Scientist: The target is an addiction module protein from Gammaproteobacteria: MEVVWSPLALEKLGDAAEFIALDNPVAAKNWINEAFDKTELLGTMPEIGRMVPEMPHTHYREVLFGHYRIIYSLGIEIRILTVRNCRQTLTESDV

The starting antibody Fv, with its heavy chain (HC) and light chain (LC) each numbered sequentially, is: VH: QVQLVQSGAEVKKPGASVKVSCKASGYYFIFYIIHWVRQAPGQGLEWMGRIEPYDGITKYAPRLQDRVTMTRDTSTSTVYMELSSLRSEDTAVYYCARGGESGFYYWGQGTTVTVSS VL: DVVMTQSPLSLPVTLGQPASISCKSSQSLLHSDGHTTLNWFQQRPGQSPRRLIYEVSNRDSGVPDRFSGSGSGTDFTLKISRVEAEDVGVYYCMQSLHLSLTFGQGTRLEIK

Predicted complex (target, then binder):
Amino acid sequence: MEVVWSPLALEKLGDAAEFIALDNPVAAKNWINEAFDKTELLGTMPEIGRMVPEMPHTHYREVLFGHYRIIYSLGIEIRILTVRNCRQTLTESDV
Amino acid sequence: QVQLVQSGAEVKKPGASVKVSCKASGYYFIFYIIHWVRQAPGQGLEWMGRIEPYDGITKYAPRLQDRVTMTRDTSTSTVYMELSSLRSEDTAVYYCARGGESGFYYWGQGTTVTVSS
Amino acid sequence: DVVMTQSPLSLPVTLGQPASISCKSSQSLLHSDGHTTLNWFQQRPGQSPRRLIYEVSNRDSGVPDRFSGSGSGTDFTLKISRVEAEDVGVYYCMQSLHLSLTFGQGTRLEIK
């Protein structure tokens, strides 16, 4: 199953990586690679993420990655919708 | 420091093509959309299209879609805009701009393209 | 395409006096998520455009607080509380909700 990143999700991932890079550029690069590696697994295990608890009536799922939530939808393809800090409450306007 | 550095000015004849480059530095190139905007002499700003550097997906303004091609090279962090079948009304300054949260905060310096016989 | 209409197109202002620029869109810029994607740009003579305001009213870093944006739906305003000499240039609104992205015609601010 193909994994496709939305422009929003890429932007959010980039913003998070730039924040990490302020302190440790090497850690930021490694973190980026790990995020892509983690989400690539969704292609073979698409239901491994739990249903998003803030939006229990949607088909949206999440995987945890460090201090971040990677929000995705499962359809013909796996679509990475956004990346959010775990401290933030997710609302429908965030996807 | 985020920078977008564009290629130099070009003089072209009608019917030719032009390819303008925009080299990005100071950020993670693949994560941010690059837009192209042009400005004819004494005129306003016209959006031409955008490219997603991650996968190369493009969207073009309908008025230009038959003549414009945008590409990128991730190994050099560079986007390209090519405009074919040039006319005098394509004489303009061509800008690249980085997308991002609420868009268009970072701009290239502009590339003057002059189309004359 | 969404048409963005600015008024006035030419705005001569005395130094130290306020200025106000209107921007109207042909369609609502309110996204279903509650965000309104209306931006304001300044272009000084001979320079690239510079973003001043994003999402109607948020000033970018380094933009003086004499600049403010307001509005909703289809009607938006950029205000300069006290015009300074460095404010000379052309001001554009831009919508980024609908593709193609579209700019207003521009408002030329001049010191009279």
């Amino acid at each position: 199953m193909e994994v496709v990143w939305s422009p929003l999700a890429l932007e959010k991932l980039g913003d998070a990586a730039e924040f990490i890079a302020l302190d440790n550029p090497v850690a930021a690069k490694n973190w980026i690679n790990e995020a892509f590696d983690k989400t690539e697994l969704l292609g073979t295990m698409p239901e491994i993420g739990r249903m998003v608890p803030e939006m229990p009536h949607t088909h949206y799922r999440e995987v945890l990655f460090g201090h971040y939530r990677i929000i995705y939808s499962l359809g013909i393809e796996i679509r990475i919708l956004t990346v959010r800090n775990c401290r933030q409450t997710l609302t429908e306007s965030d996807v | 420091q985020v920078q977008l550095v564009q290629s130099g000015a070009e003089v072209k004849k009608p019917g030719a093509s032009v390819k303008v480059s925009c080299k990005a530095s100071g950020y993670y190139f693949i994560f941010y959309i690059i837009h192209w905007v042009r400005q004819a002499p004494g005129q306003g700003l016209e959006w031409m299209g955008r490219i997603e550097p991650y996968d190369g997906i493009t969207k073009y303004a309908p008025r230009l879609q038959d003549r414009v091609t945008m590409t990128r090279d991730t190994s050099t962090s560079t986007v390209y805009m090519e405009l074919s079948s040039l006319r005098s009304e394509d004489t303009a300054v061509y800008y690249c701009a980085r997308g991002g949260e609420s868009g268009f905060y970072y701009w290239g310096q502009g590339t003057t393209v002059t189309v004359s016989s | 395409d969404v048409v963005m209409t600015q008024s006035p197109l030419s705005l001569p202002v005395t130094l130290g006096q306020p200025a106000s620029i209107s921007c109207k869109s042909s369609q609502s810029l309110l996204h279903s998520d509650g965000h309104t994607t209306l931006n304001w740009f300044q272009q000084r003579p001979g320079q690239s455009p510079r973003r001043l305001i994003y999402e109607v009213s948020n000033r970018d870093s380094g933009v003086p607080d004499r600049f403010s944006g307001s509005g909703s739906g289809t009607d938006f305003t950029l205000k300069i509380s006290r015009v300074e000499a460095e404010d000379v240039g052309v001001y554009y609104c831009m919508q980024s909700l609908h593709l193609s992205l579209t700019f207003g015609q521009g408002t030329r601010l001049e010191i009279k």

Colleague: Every structure and outcome here comes from computation, and none from measurement.

Scientist: HC Tyr32, in CDR-H1, lies against target Glu11, Gly14 and Glu18 and hydrogen bonds to the side chain and backbone of Asp15. Is HC Y32F predicted to be enhancing, neutral or detrimental for affinity?

Colleague: Strongly detrimental, so the starting design remains our reference. The variant has no reliable pose, but phenylalanine lacks only the hydroxyl, which suggests that the bonds to target Asp15 matter.

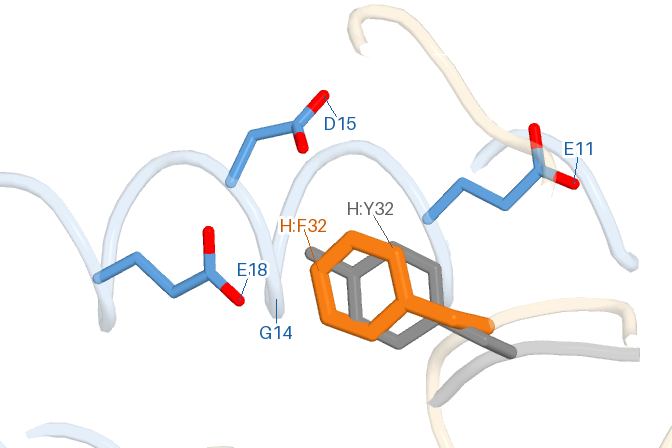
HC Y32F, with the old side chain gray, the new one orange, and target Glu11, Gly14, Asp15 and Glu18 blue. Dashes in these pictures mark polar contacts in a single prediction; a bond that most other predictions lack is treated as absent in the text.

Scientist: In the same loop, HC Tyr28 rests on target Ala17, Glu18 and Ile32. What would you expect Y28N to do to binding?

Colleague: Probably weaken it a great deal. Its placement is too uncertain to read contacts from, though a small, polar asparagine seems a poor replacement for a ring covering alanine and isoleucine.

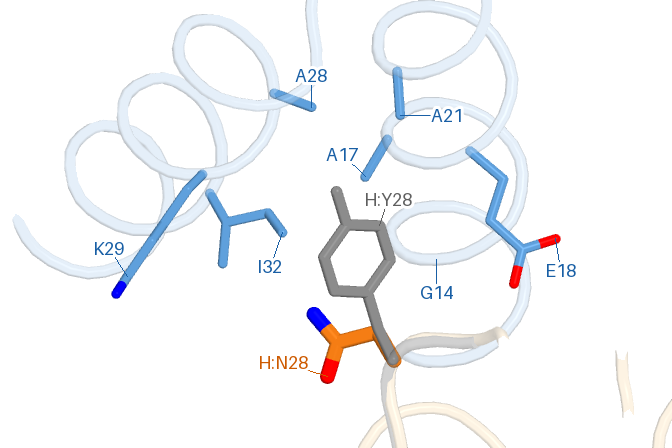
HC Y28N laid onto the reference pose, with target residues including Ala17, Glu18 and Ile32.

Scientist: HC Glu101, in CDR-H3, hydrogen bonds through its backbone to target Glu11 and sits near the similarly charged Asp15. Is the antibody predicted to bind better with E101N?

Colleague: No, about the same, so it is not kept. The backbone bond survives and the like-charge pairing disappears, while HC Ile30 loses contact with target Phe36. The repulsion may be minor, or its relief may be offset.

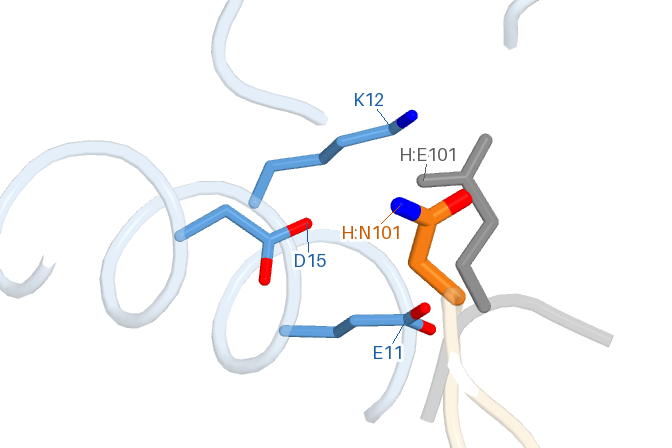
HC E101N beside target Glu11, Lys12 and Asp15.

Scientist: HC Phe31, in CDR-H1, nestles among target Leu10, Leu13, Gly14, Ile32 and Phe36, next to the patch under HC Tyr28. What is the predicted consequence of HC Y28N with F31N?

Colleague: Decline. It is a large one, and no dependable pose emerges. Taking two rings off a mostly hydrophobic surface probably costs much of the packing, though this pair cannot show what F31N does alone.

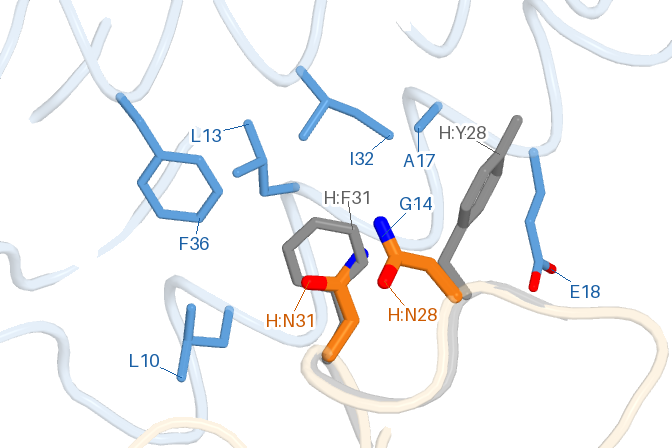
HC Y28N and F31N laid onto the reference pose, near target Leu10, Leu13, Ala17, Ile32 and Phe36.

Scientist: How does HC F31L alone alter the modelled interaction, with leucine replacing the ring that meets target Leu10, Leu13 and their neighbours?

Colleague: The interaction is diminished, and the new contacts cannot be assigned with confidence. Leucine is still hydrophobic, so the site may also need the size and flat shape of phenylalanine.

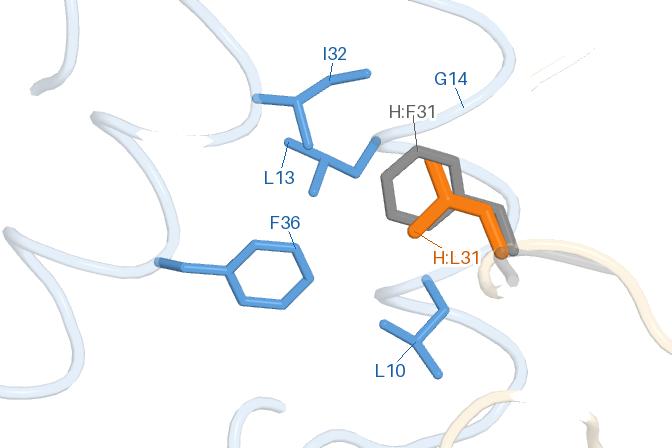
HC F31L among target Leu10, Leu13, Gly14, Ile32 and Phe36.

Scientist: HC Y28N with F31L replaces both rings that touch target Ile32. Does that push predicted affinity up or down?

Colleague: Far down, with no trustworthy pose. Each substitution is unfavourable alone, and nothing suggests that either compensates for the other.

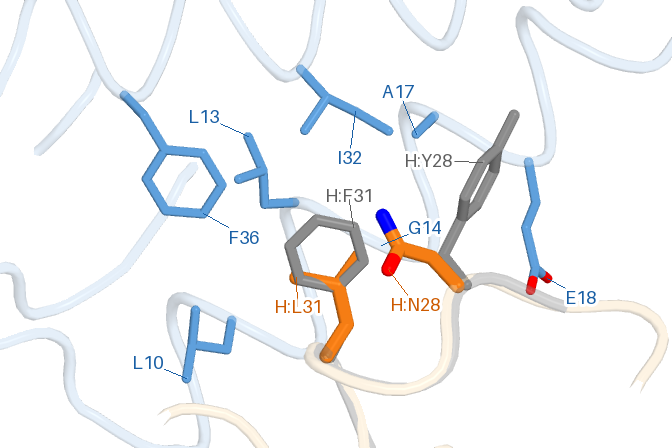
HC Y28N and F31L laid onto the reference pose, near target Leu10, Leu13, Ala17, Ile32 and Phe36.

Scientist: HC Y28N with Y32K changes the tyrosine over target Ala17 and Ile32 and the one bonded to target Asp15. How would you classify the predicted effect?

Colleague: Highly detrimental. Lysine might seem suited to the acidic surface, but the pose is too uncertain to show a salt bridge. Y28N alone is already very costly, so the lysine's share is unclear.

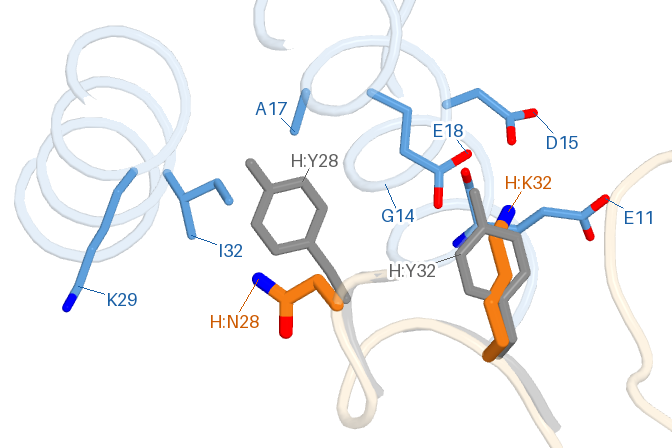
HC Y28N and Y32K laid onto the reference pose, near target Glu11, Asp15, Ala17, Glu18 and Ile32.

Scientist: In CDR-H3, HC Gly99 has no consistent target contact, and HC Gly100 just grazes target Glu11. What would you expect from G99S with G100R?

Colleague: Probably much stronger binding, and this design becomes the reference. HC Ser99 and Arg100 only brush target Glu11, while HC Tyr32 gains a hydrogen bond to the backbone of target Gly14. The direct contacts hardly explain so large a gain. Replacing two glycines may stiffen the loop, and arginine may complement the nearby acids, but neither substitution can be credited separately.

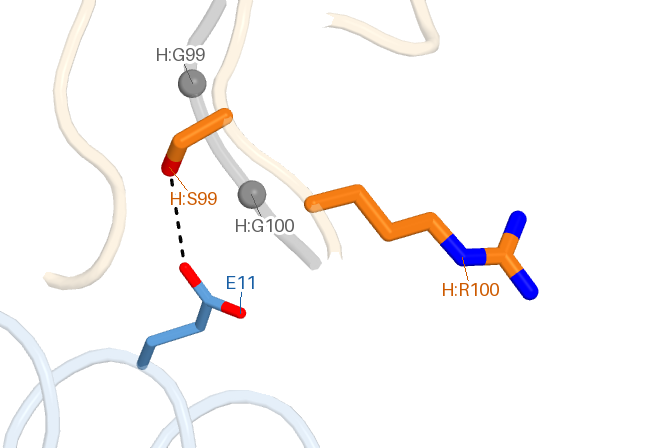
HC G99S and G100R beside target Glu11.

Scientist: In this reference, HC Phe31 keeps its hydrophobic contacts and shares a backbone-to-backbone hydrogen bond with target Glu11. Is binding predicted to be better with F31L here?

Colleague: No, much worse. Leucine still meets target Leu10, Leu13, Gly14 and Phe36, but loses Ile32 and the Glu11 bond. HC Tyr28 also loses its contact with target Ala21 and its backbone bond to Glu18, although HC Arg98 gains a salt bridge to that glutamate. The phenylalanine ring probably helps seat the whole loop.

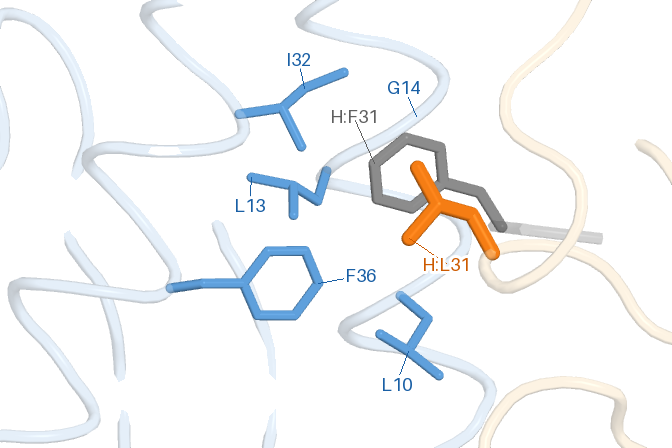
HC F31L with target Leu10, Leu13, Gly14, Ile32 and Phe36.

Scientist: HC Tyr32 now rests on target Glu11 and Gly14 and hydrogen bonds to Gly14 and Asp15. What verdict describes the predicted result of Y32A?

Colleague: Decline, and a steep one. The antibody has no well-defined position on the target. Alanine offers neither ring nor hydroxyl, so it presumably gives up both the packing and the bonds.

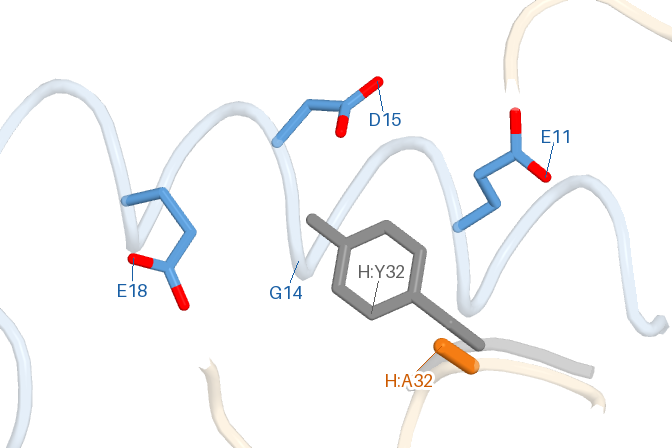
HC Y32A laid onto the reference pose, near target Glu11, Gly14, Asp15 and Glu18.

Scientist: HC Glu52, in CDR-H2, leans on target Pro7, and HC Ser99 lightly touches target Glu11. How do E52L and S99H together alter the modelled interaction?

Colleague: It is greatly diminished. HC Leu52 meets target Leu10 instead of Pro7, and HC His99 still only skims target Glu11. These small contact changes do not explain the loss, and either substitution could be responsible.

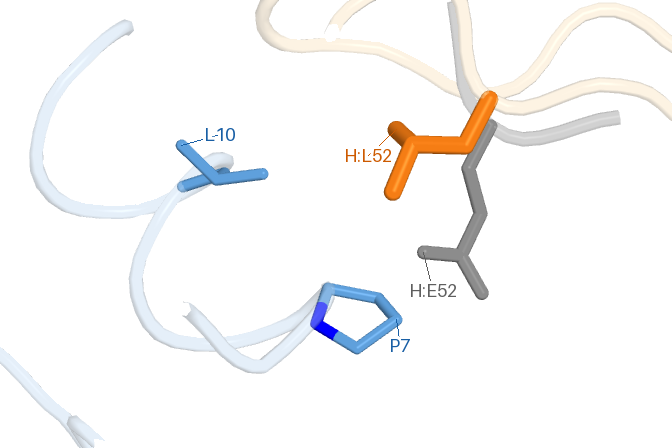
HC E52L beside target Pro7 and Leu10.

Scientist: HC Y32R puts a positive charge in place of the tyrosine bonded to target Gly14 and Asp15. Does predicted affinity go up or down?

Colleague: Down sharply. Arginine touches target Gly14 and forms salt bridges with Asp15 and Glu18, but the Glu11 packing and the bonds to the target backbone are gone. HC Tyr28 also loses its backbone bond to target Glu18, and HC Ile33 comes off target Pro7. Charge pairing apparently cannot replace the tyrosine's fit.

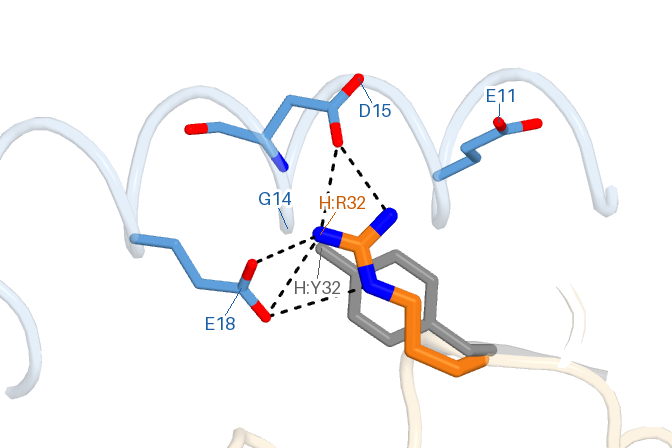
HC Y32R with target Glu11, Gly14, Asp15 and Glu18.

Scientist: HC Tyr28 covers target Ala17, Glu18, Ala21 and Ile32, with its backbone bonded to Glu18. Is Y28F predicted to be enhancing, neutral or detrimental?

Colleague: Enhancing, and it joins HC G99S and G100R in the reference. Phenylalanine keeps all those contacts and adds target Ala28 and Lys29. Without a hydroxyl to accommodate, the ring may settle more fully into this largely nonpolar patch.

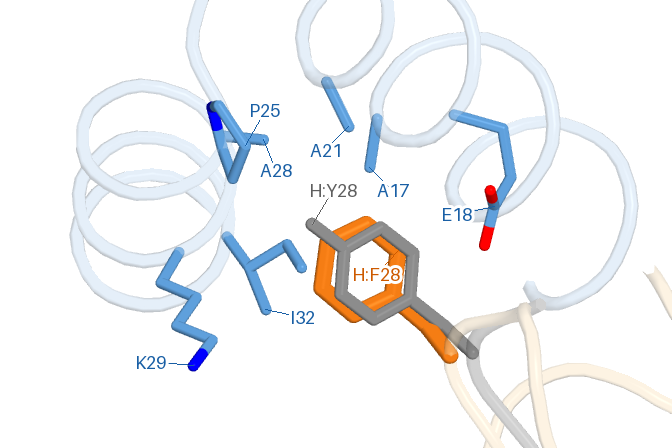
HC Y28F among target Ala17, Glu18, Ala21, Pro25, Ala28, Lys29 and Ile32.

Scientist: HC Ile33, in CDR-H1, sits against target Pro7. What would you expect I33E to do to binding strength?

Colleague: Probably weaken it. Glutamate makes only glancing contact with that proline, and a charged group is likely a poorer partner for its nonpolar ring than isoleucine is.

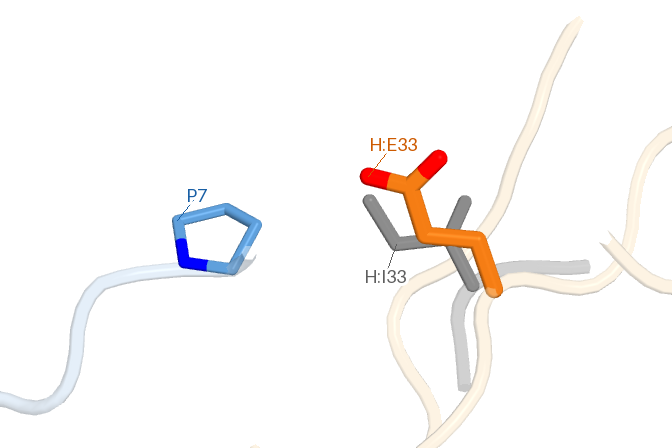
HC I33E beside target Pro7.

Scientist: HC Phe28 spans target Ala17, Glu18, Ala21, Ala28, Lys29 and Ile32. Is the antibody expected to bind better with F28M?

Colleague: No, far worse. Methionine retains target Ala17, Glu18 and Ile32, along with the backbone bond, but loses the rest. HC Ile30 also parts from target Phe36, and HC Tyr54 from target Trp5. A flexible chain seems unable to fill this patch as a broad, rigid ring does.

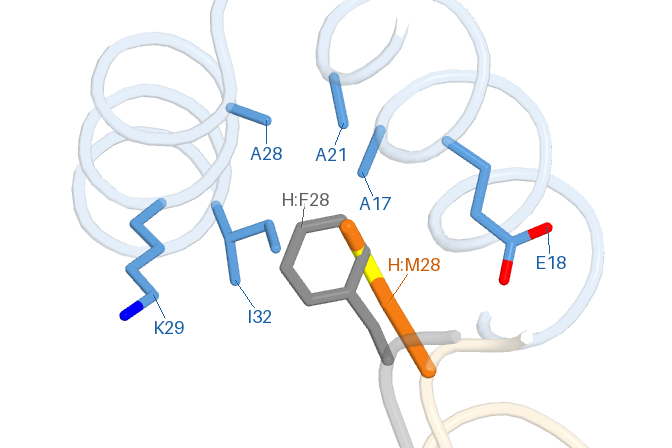
HC F28M among target Ala17, Glu18, Ala21, Ala28, Lys29 and Ile32.

Scientist: HC Phe31 still contacts target Leu10, Leu13, Gly14, Ile32 and Phe36. What is predicted for F31N alone?

Colleague: Decline. The drop is large and leaves no credible pose to inspect. Asparagine is both smaller and more polar, which probably makes it ill suited to a site where even leucine falls short.

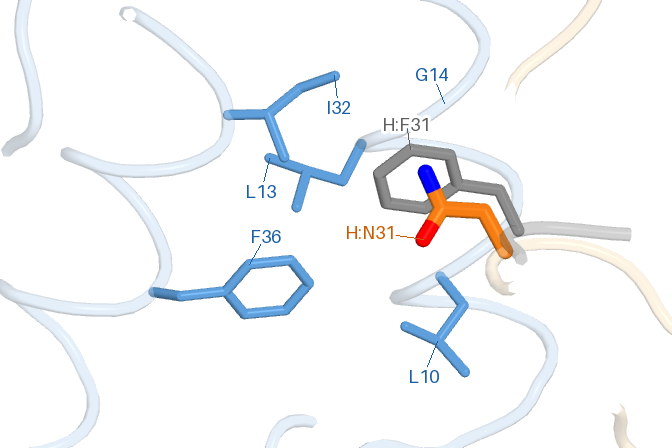
HC F31N laid onto the reference pose, among target Leu10, Leu13, Gly14, Ile32 and Phe36.

Scientist: HC Tyr32 still lies on target Glu11 and Gly14 and bonds to Gly14 and Asp15. How does Y32F alter the modelled interaction in this reference?

Colleague: It is greatly diminished. The ring contacts target Glu11, Gly14 and Glu18 but makes no hydrogen bonds. HC Arg98 gains a salt bridge to target Glu18, while HC Phe28 loses its backbone bond there, and HC Ile30 and Ile33 lose target Phe36 and Pro7, respectively. The hydroxyl appears to hold the loop in register.

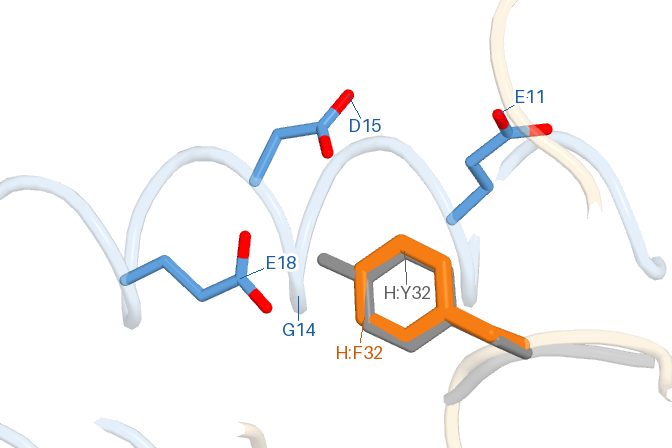
HC Y32F with target Glu11, Gly14, Asp15 and Glu18.

Scientist: Which design is best overall?

Colleague: The one carrying HC Y28F, G99S and G100R. It is predicted to bind far better than the starting design, and its interface is modelled with confidence. Its sequence is: VH: QVQLVQSGAEVKKPGASVKVSCKASGYFFIFYIIHWVRQAPGQGLEWMGRIEPYDGITKYAPRLQDRVTMTRDTSTSTVYMELSSLRSEDTAVYYCARSRESGFYYWGQGTTVTVSS VL: DVVMTQSPLSLPVTLGQPASISCKSSQSLLHSDGHTTLNWFQQRPGQSPRRLIYEVSNRDSGVPDRFSGSGSGTDFTLKISRVEAEDVGVYYCMQSLHLSLTFGQGTRLEIK

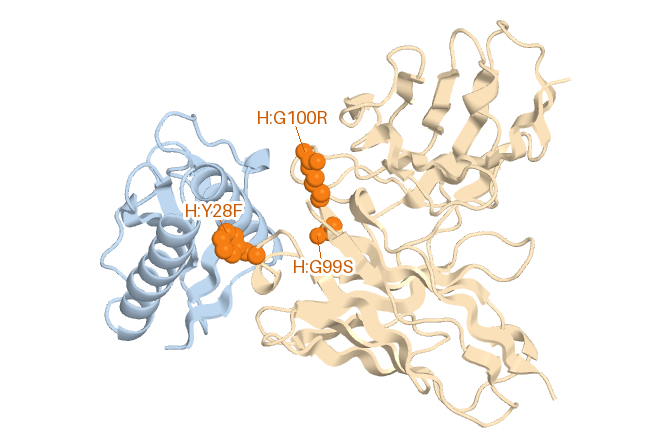
The whole final complex, with the target pale blue, the binder pale orange and the side chains that differ from the start as orange spheres.

Scientist: What does this target want from a binder?

Colleague: The predictions favour an interface carried by CDR-H1 against the target's helices, with a particular ring at each of three positions. Phenylalanine does best at HC 28, over target Ala17, Ala21 and Ile32, and at HC 31, among target Leu10, Leu13 and Phe36. HC 32 calls for tyrosine, whose hydroxyl can bond to target Gly14 and Asp15. The same hydroxyl removal thus helps at one site and hurts at another.

Around that core, HC Ile30 meets target Phe36, HC Ile33 meets target Pro7, and HC Tyr54 covers target Trp5, Leu10 and Phe36. LC Asp33 and His35 touch target Ser93, though their importance is untested. In CDR-H3, HC Ser99 and Arg100 are favoured as a pair over glycines, despite little direct contact.

The predictions argue against smaller or nonaromatic replacements for the phenylalanines at HC 28 and 31, against an acid at HC 33, and against combining HC E52L with S99H. They also disfavour giving up the hydrogen bonds of HC Tyr32, even in exchange for salt bridges.